The target is a PapB/FocB family transcriptional regulator, a protein that controls the expression of fimbriae in Enterobacteriaceae. The binding site is a mostly helical surface together with its neighbouring loops.

Target sequence: METFKFTCKKNIKPGSIYHDQLMLLAELAKINSERVISALDDHLVNGMSRKDACKKNEVSQGYLSLSLRRIFHANELITQIIKYYTKDNME

The binder is a helical minibinder of 87 residues, starting from this sequence: QSAEEKFLDQYYSEFDDAVEQGDYKKYRNIFIKFGNKALNDGNASLKLLKEMKKEGVGVVEFFKWFAPEVITDEFLEVVDRLKKAVQ

Predicted structure:
């Protein structure tokens, strides 16, 4: 039984999040490389393509894609856990 | 779009499908497949071989940190052949 195998909100669209949001997601995903974080910022916050973000930050595209998977997984968990903090549990 | 760009776009398309599945062994096997395709093409450009070498080195570094158990001799052999091909 795999309740997390498929959700409609797995991926973050390029250019769709805030810088501070990315920094929290990177901390949760244990991504500590400054170059990788800068590439993630260029892509997810500023909307730059993965190819261009990798070239600018000297990061392999495979490394960035794998790091994005960790970011998406962290974000997916947040979207599923947030209901325990924002509805009846704020009493 | 150059032949190198078409090859790499196909690689990243298949790689991204494996990323959605979260399967590190599948990511590794996609790299092995495309690395071997580039190496076995006697006319592969130096630019393509350099990009595939860069990818192999980067993916190895990711696996060393996040999933060292999926690093195989076959994967490392492809990376080594790419390094030699671009020297």

All structures and binding effects described here are predictions, and none comes from a measurement. Each round makes one mutation in the parent sequence, meaning the best binder so far, and compares the two.

Round 1 changes tyrosine 24 to phenylalanine in the binder's second helix, where the tyrosine rests against target Leu66. If this mutation is made, the binder is predicted to bind about equally well. Phe24 has no steady contact with the target, which suggests the original one contributes little. The parent sequence is kept, as it is after every tie.

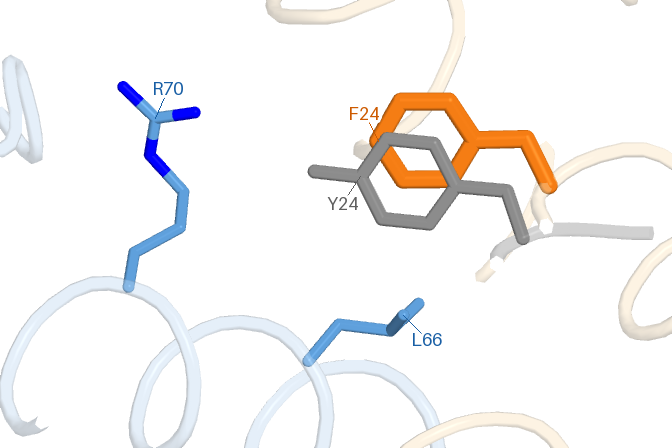
Tyrosine 24 to phenylalanine, with the old side chain in gray, the new one in orange, and target Leu66 and Arg70 in blue. The close-ups each come from a single predicted structure, whose polar contacts are dashed; a bond that most other predictions lack is treated as absent in the text.

Round 2 changes glycine 58 to glutamine in the third helix. The glycine only grazes target Ser60 and Tyr63. According to the prediction, this variant binds far better than the parent sequence. Gln58 hydrogen-bonds to the backbone of target Glu58 and Ser60 and lies against Val59, Ser60 and Tyr63. It probably fills an empty space while pairing its amide with exposed backbone in the loop. The mutation is carried forward.

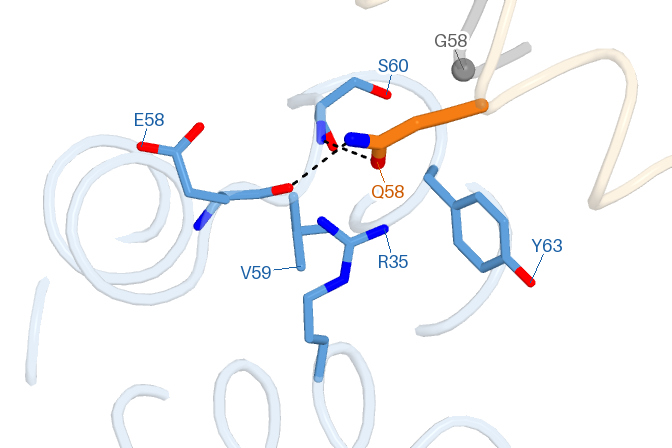
Glycine 58 to glutamine, with target Glu58, Val59, Ser60 and Tyr63.

Round 3 changes glutamine 58 to methionine, replacing that loop-bonded amide with a nonpolar side chain of similar length. In this variant, the modelled interaction is weakened. Met58 still touches target Val59, Ser60 and Tyr63 but lacks the hydrogen bonds, so filling the space seems to be only part of glutamine's contribution.

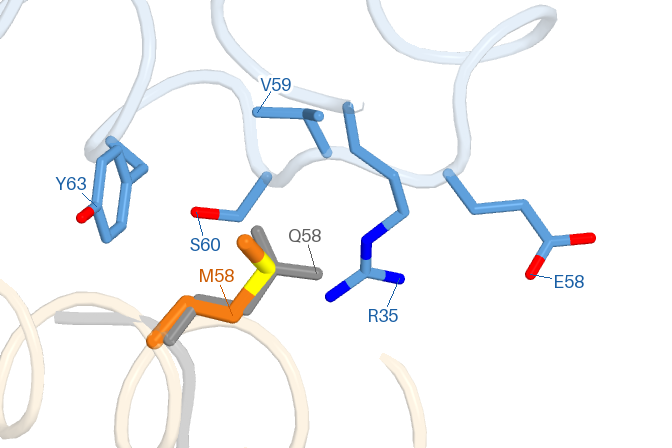
Glutamine 58 to methionine, with target Glu58, Val59, Ser60 and Tyr63.

Round 4 changes glutamate 20 to tryptophan in the first helix, where the glutamate brushes target Arg69. With this mutation, predicted affinity stays about where it was. Trp20 reaches target Cys8, Lys10 and Phe72, so added contact need not improve a design.

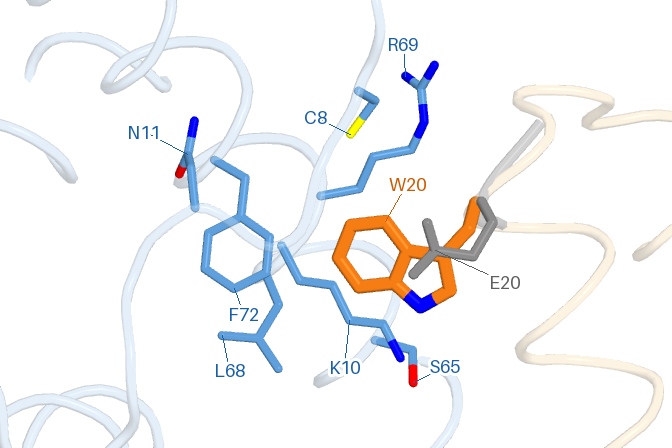
Glutamate 20 to tryptophan, with target Cys8, Lys10, Arg69 and Phe72.

Round 5 changes phenylalanine 66 to tryptophan in the third helix. The phenylalanine lies against target Lys30 and Arg70. If this change is made, the binder is expected to bind worse. Trp66 keeps those partners, but the binder's Trp65 loses its hydrogen bond to the backbone of target Lys30. The larger ring may disturb the local fit.

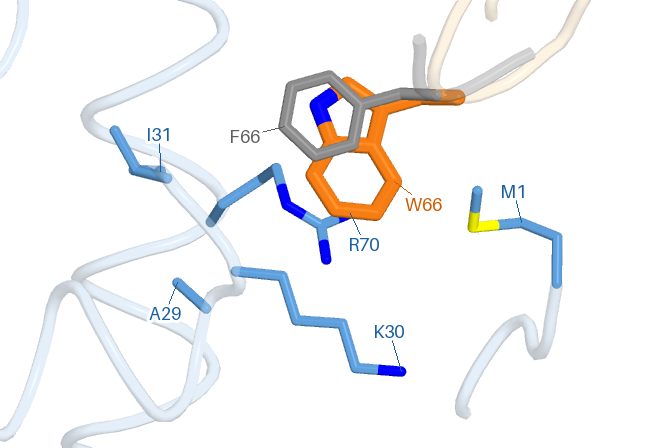
Phenylalanine 66 to tryptophan, with target Lys30, Ile31 and Arg70.

Round 6 changes tryptophan 65 to aspartate, replacing the third-helix residue that bonds to the backbone of target Lys30. The prediction has this variant binding much like the parent sequence. Asp65 only skims target Tyr63, so the hydrogen bond appears dispensable, and its loss alone is unlikely to explain round 5.

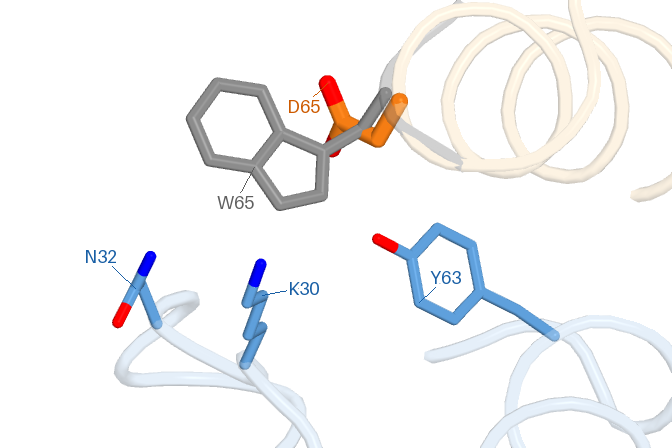
Tryptophan 65 to aspartate, with target Lys30, Asn32 and Tyr63.

Round 7 changes tyrosine 27 to tryptophan in the second helix, where the tyrosine contacts target Leu66. In this variant, the computed interaction is weakened. Trp27 makes no lasting contact with the target, perhaps because it is too bulky to sit where the tyrosine does.

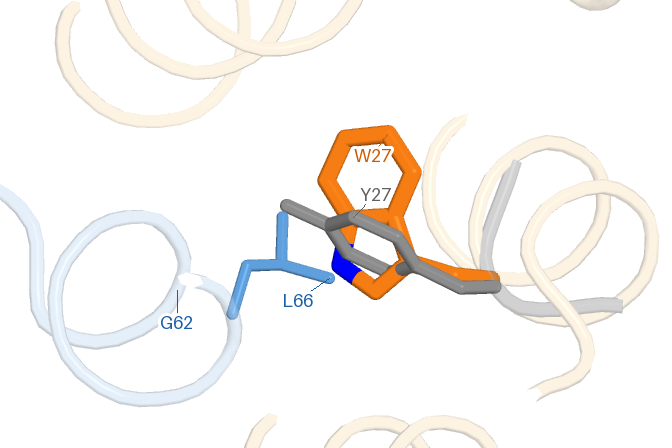
Tyrosine 27 to tryptophan, with target Gly62 and Leu66.

Round 8 changes glutamate 55 to glutamine in the third helix. The glutamate sits against target Ser60 and hydrogen-bonds to the backbone of Gln61 and Gly62. With this mutation, predicted affinity falls sharply. Gln55 keeps the Ser60 contact and the Gly62 bond but loses the Gln61 bond, and a new bond from binder Gln58 to target Ser60 does not compensate. A target helix begins here, and its exposed backbone NH groups probably favor a negatively charged carboxylate over a neutral amide.

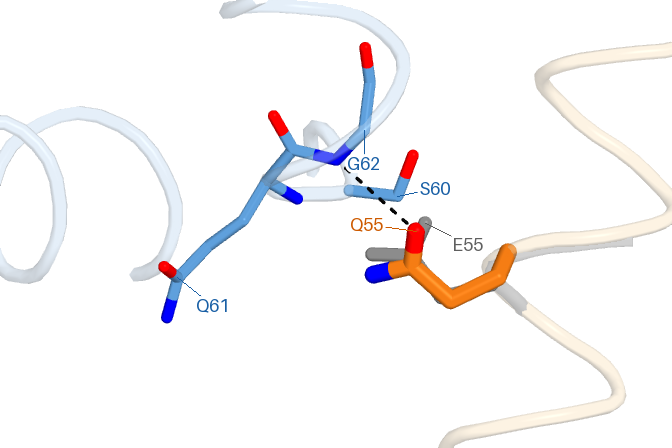
Glutamate 55 to glutamine, with target Ser60, Gln61 and Gly62.

Round 9 changes phenylalanine 62 to isoleucine in the third helix, where the ring presses against target Tyr63, Leu66 and Arg70. If this mutation is made, the binder is predicted to bind far worse. Ile62 touches target Tyr63, Leu66 and Ser67 but no longer Arg70. A short, branched side chain apparently cannot cover this patch as a flat ring does.

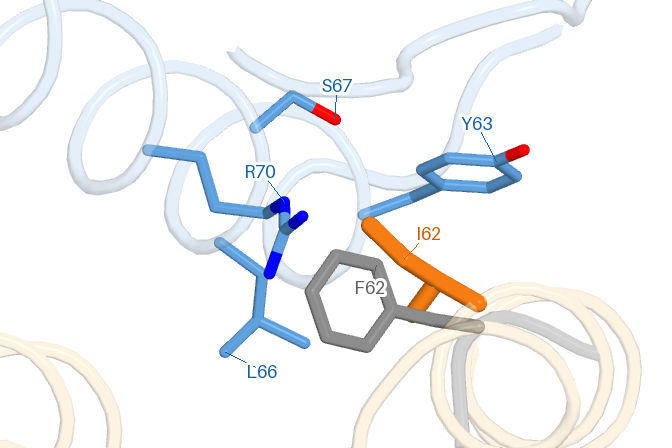
Phenylalanine 62 to isoleucine, with target Tyr63, Leu66, Ser67 and Arg70.

Round 10 changes tryptophan 65 to serine, again replacing the residue bonded to target Lys30. According to the prediction, the variant binds about as well as the parent sequence. Ser65 has no stable target contact, further evidence that little depends on this position.

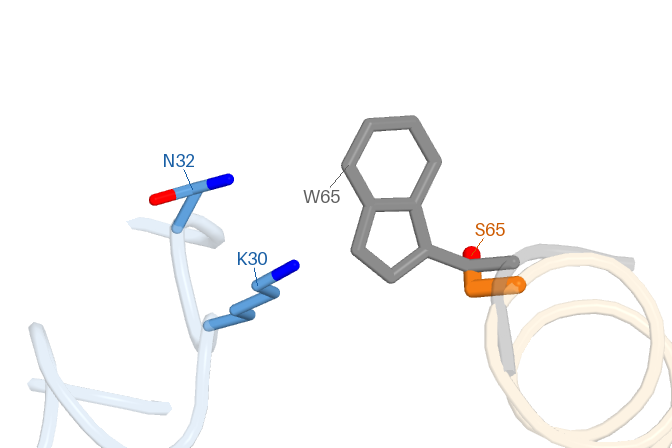
Tryptophan 65 to serine, with target Lys30 and Asn32.

Round 11 changes glutamine 58 to tyrosine, putting a ring where the amide bonds to the backbone of target Glu58 and Ser60. In this variant, the predicted interaction is greatly weakened. The complex cannot be modelled reliably, so no contacts are available to explain the result. The rigid ring may simply not fit against the loop.

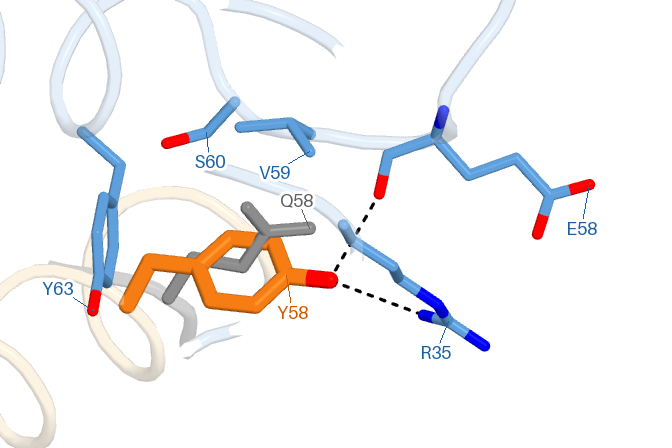
Glutamine 58 to tyrosine, with target Glu58, Val59, Ser60 and Tyr63.

Round 12 changes tryptophan 65 to tyrosine, exchanging the indole that bonds to target Lys30 for a phenol. With this mutation, computed affinity holds roughly steady. Tyr65 hydrogen-bonds to target Asn32 instead, seemingly trading one minor contact for another.

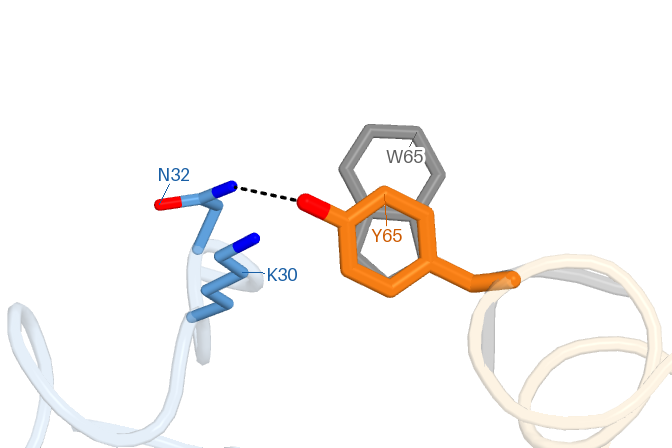
Tryptophan 65 to tyrosine, with target Lys30 and Asn32.

Round 13 changes tyrosine 27 to valine, removing the ring that lies against target Leu66. If this change is made, the binder is expected to bind far better. Val27 still contacts Leu66, and binder Phe66 now also reaches target Ile31. The contacts hardly explain so large a gain, but a smaller side chain may let the binder settle more comfortably on the target. Val27 joins Gln58 in the parent sequence.

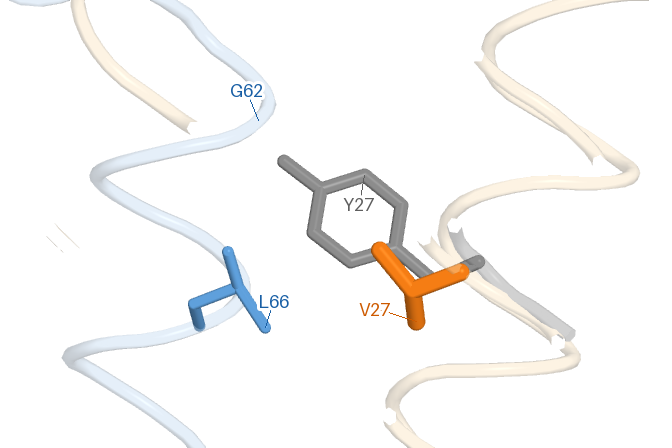
Tyrosine 27 to valine, with target Gly62 and Leu66.

Round 14 changes lysine 54 to arginine in the third helix, where the lysine leans on target Ser60. The prediction puts this variant about level with the parent sequence. Arg54 retains the positive charge but only grazes target Val59 and Ser60, suggesting that close packing here matters little.

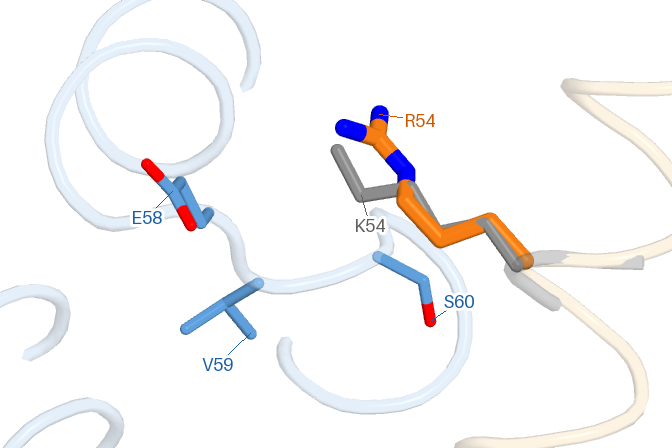
Lysine 54 to arginine, with target Glu58, Val59 and Ser60.

Round 15 changes phenylalanine 66 to tyrosine, adding a hydroxyl to the ring that touches target Lys30, Ile31 and Arg70. In this variant, the modelled interaction is preserved. Tyr66 stays against Lys30 and Arg70 and bonds to the Lys30 backbone, but it leaves Ile31, and binder Val27 leaves target Leu66. The gains and losses may cancel, or all be small.

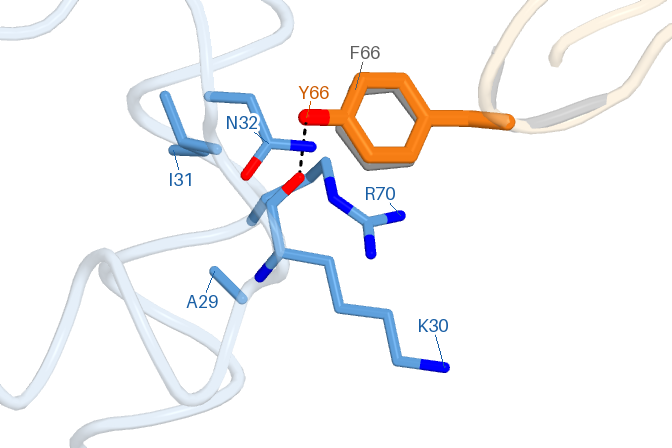
Phenylalanine 66 to tyrosine, with target Lys30, Ile31 and Arg70.

Round 16 changes the binder's valine 59 to asparagine in the third helix, where the valine contacts target Leu66. With this mutation, predicted affinity is essentially unchanged. Asn59 only brushes target Gly62, Tyr63 and Leu66. Meanwhile, target Ser60 loses a hydrogen bond with binder Glu55 and gains one with binder Gln58, which may be an even exchange.

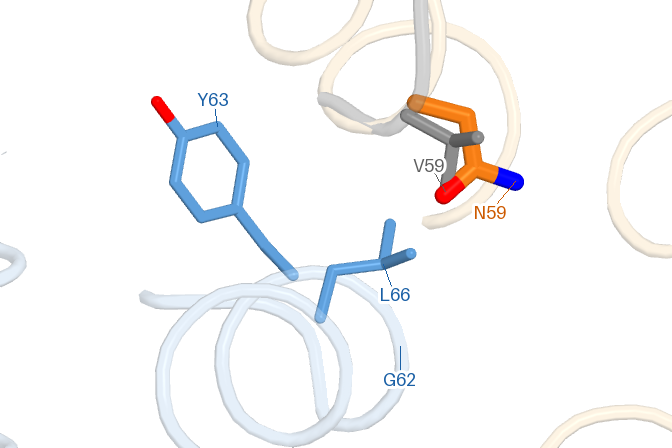
Valine 59 to asparagine, with target Gly62, Tyr63 and Leu66.

Round 17 changes tyrosine 12 to asparagine in the first helix, where the tyrosine rests on target Gln61. If this mutation is made, the binder is predicted to bind about equally well. Asn12 keeps that contact, so a ring seems unnecessary. Binder Val27 and Phe66 lose touch with target Leu66 and Ile31 respectively, suggesting that those contacts are not the main source of the gain in round 13.

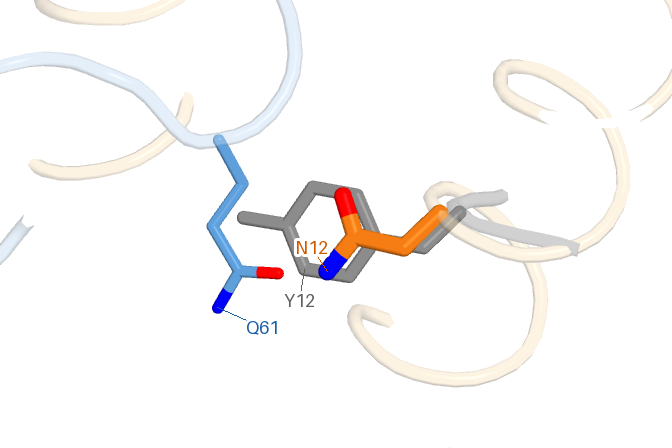
Tyrosine 12 to asparagine, with target Gln61.

Round 18 changes valine 27 to phenylalanine, placing a ring where the valine meets target Leu66. According to the prediction, this variant binds worse than the parent sequence. Phe27 touches target Gly62 and Leu66, and binder Val59 also reaches Gly62. However, binder Phe15 leaves Leu66, and binder Asp16 and Glu55 lose their hydrogen bonds to target Ser65 and Ser60 respectively. Bulk at position 27 probably shifts the surrounding interface, which fits the results for tyrosine and tryptophan too.

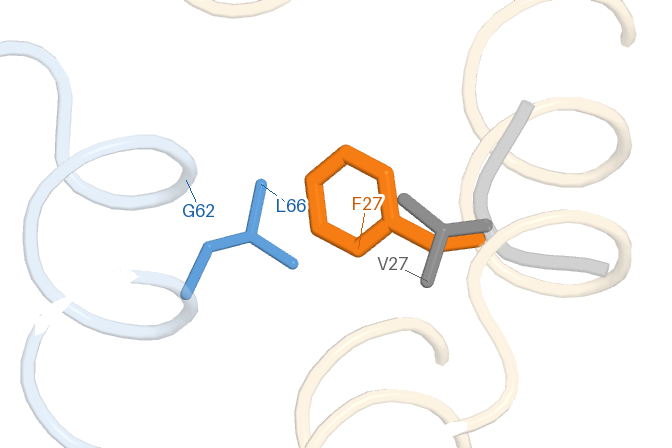
Valine 27 to phenylalanine, with target Gly62 and Leu66.

The best design of the series is that of round 13, combining glycine 58 to glutamine with tyrosine 27 to valine. It is predicted to bind far better than the start, and its interface is modelled with confidence.

Its sequence is: QSAEEKFLDQYYSEFDDAVEQGDYKKVRNIFIKFGNKALNDGNASLKLLKEMKKEGVQVVEFFKWFAPEVITDEFLEVVDRLKKAVQ

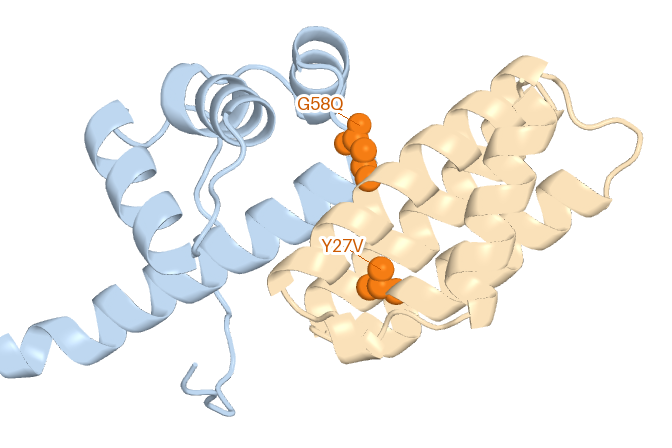
The final complex, with the target in pale blue, the binder in pale orange, and binder Val27 and Gln58 as orange spheres.

The predictions favor a binder anchored by positions 55, 58 and 62 of its third helix. They call for glutamate at 55 to meet the backbone of target Gln61 and Gly62, glutamine at 58 to bond to the adjoining loop, and phenylalanine at 62 to span target Tyr63, Leu66 and Arg70. At position 27, beside target Leu66, they prefer a small hydrophobic side chain, valine, to every aromatic tried. In the first helix, binder Phe15 and Val19 also cover Leu66, and Asp16 forms a salt bridge with target Arg50, though no round tests these residues.

Binder positions 12, 20, 24, 54, 59 and 65 tolerate the substitutions tried, and position 66 accepts phenylalanine or tyrosine. Predicted binding suffers from removing the charge at 55, replacing the amide at 58 with methionine or tyrosine, exchanging the ring at 62 for isoleucine, or placing an aromatic at 27 or tryptophan at 66.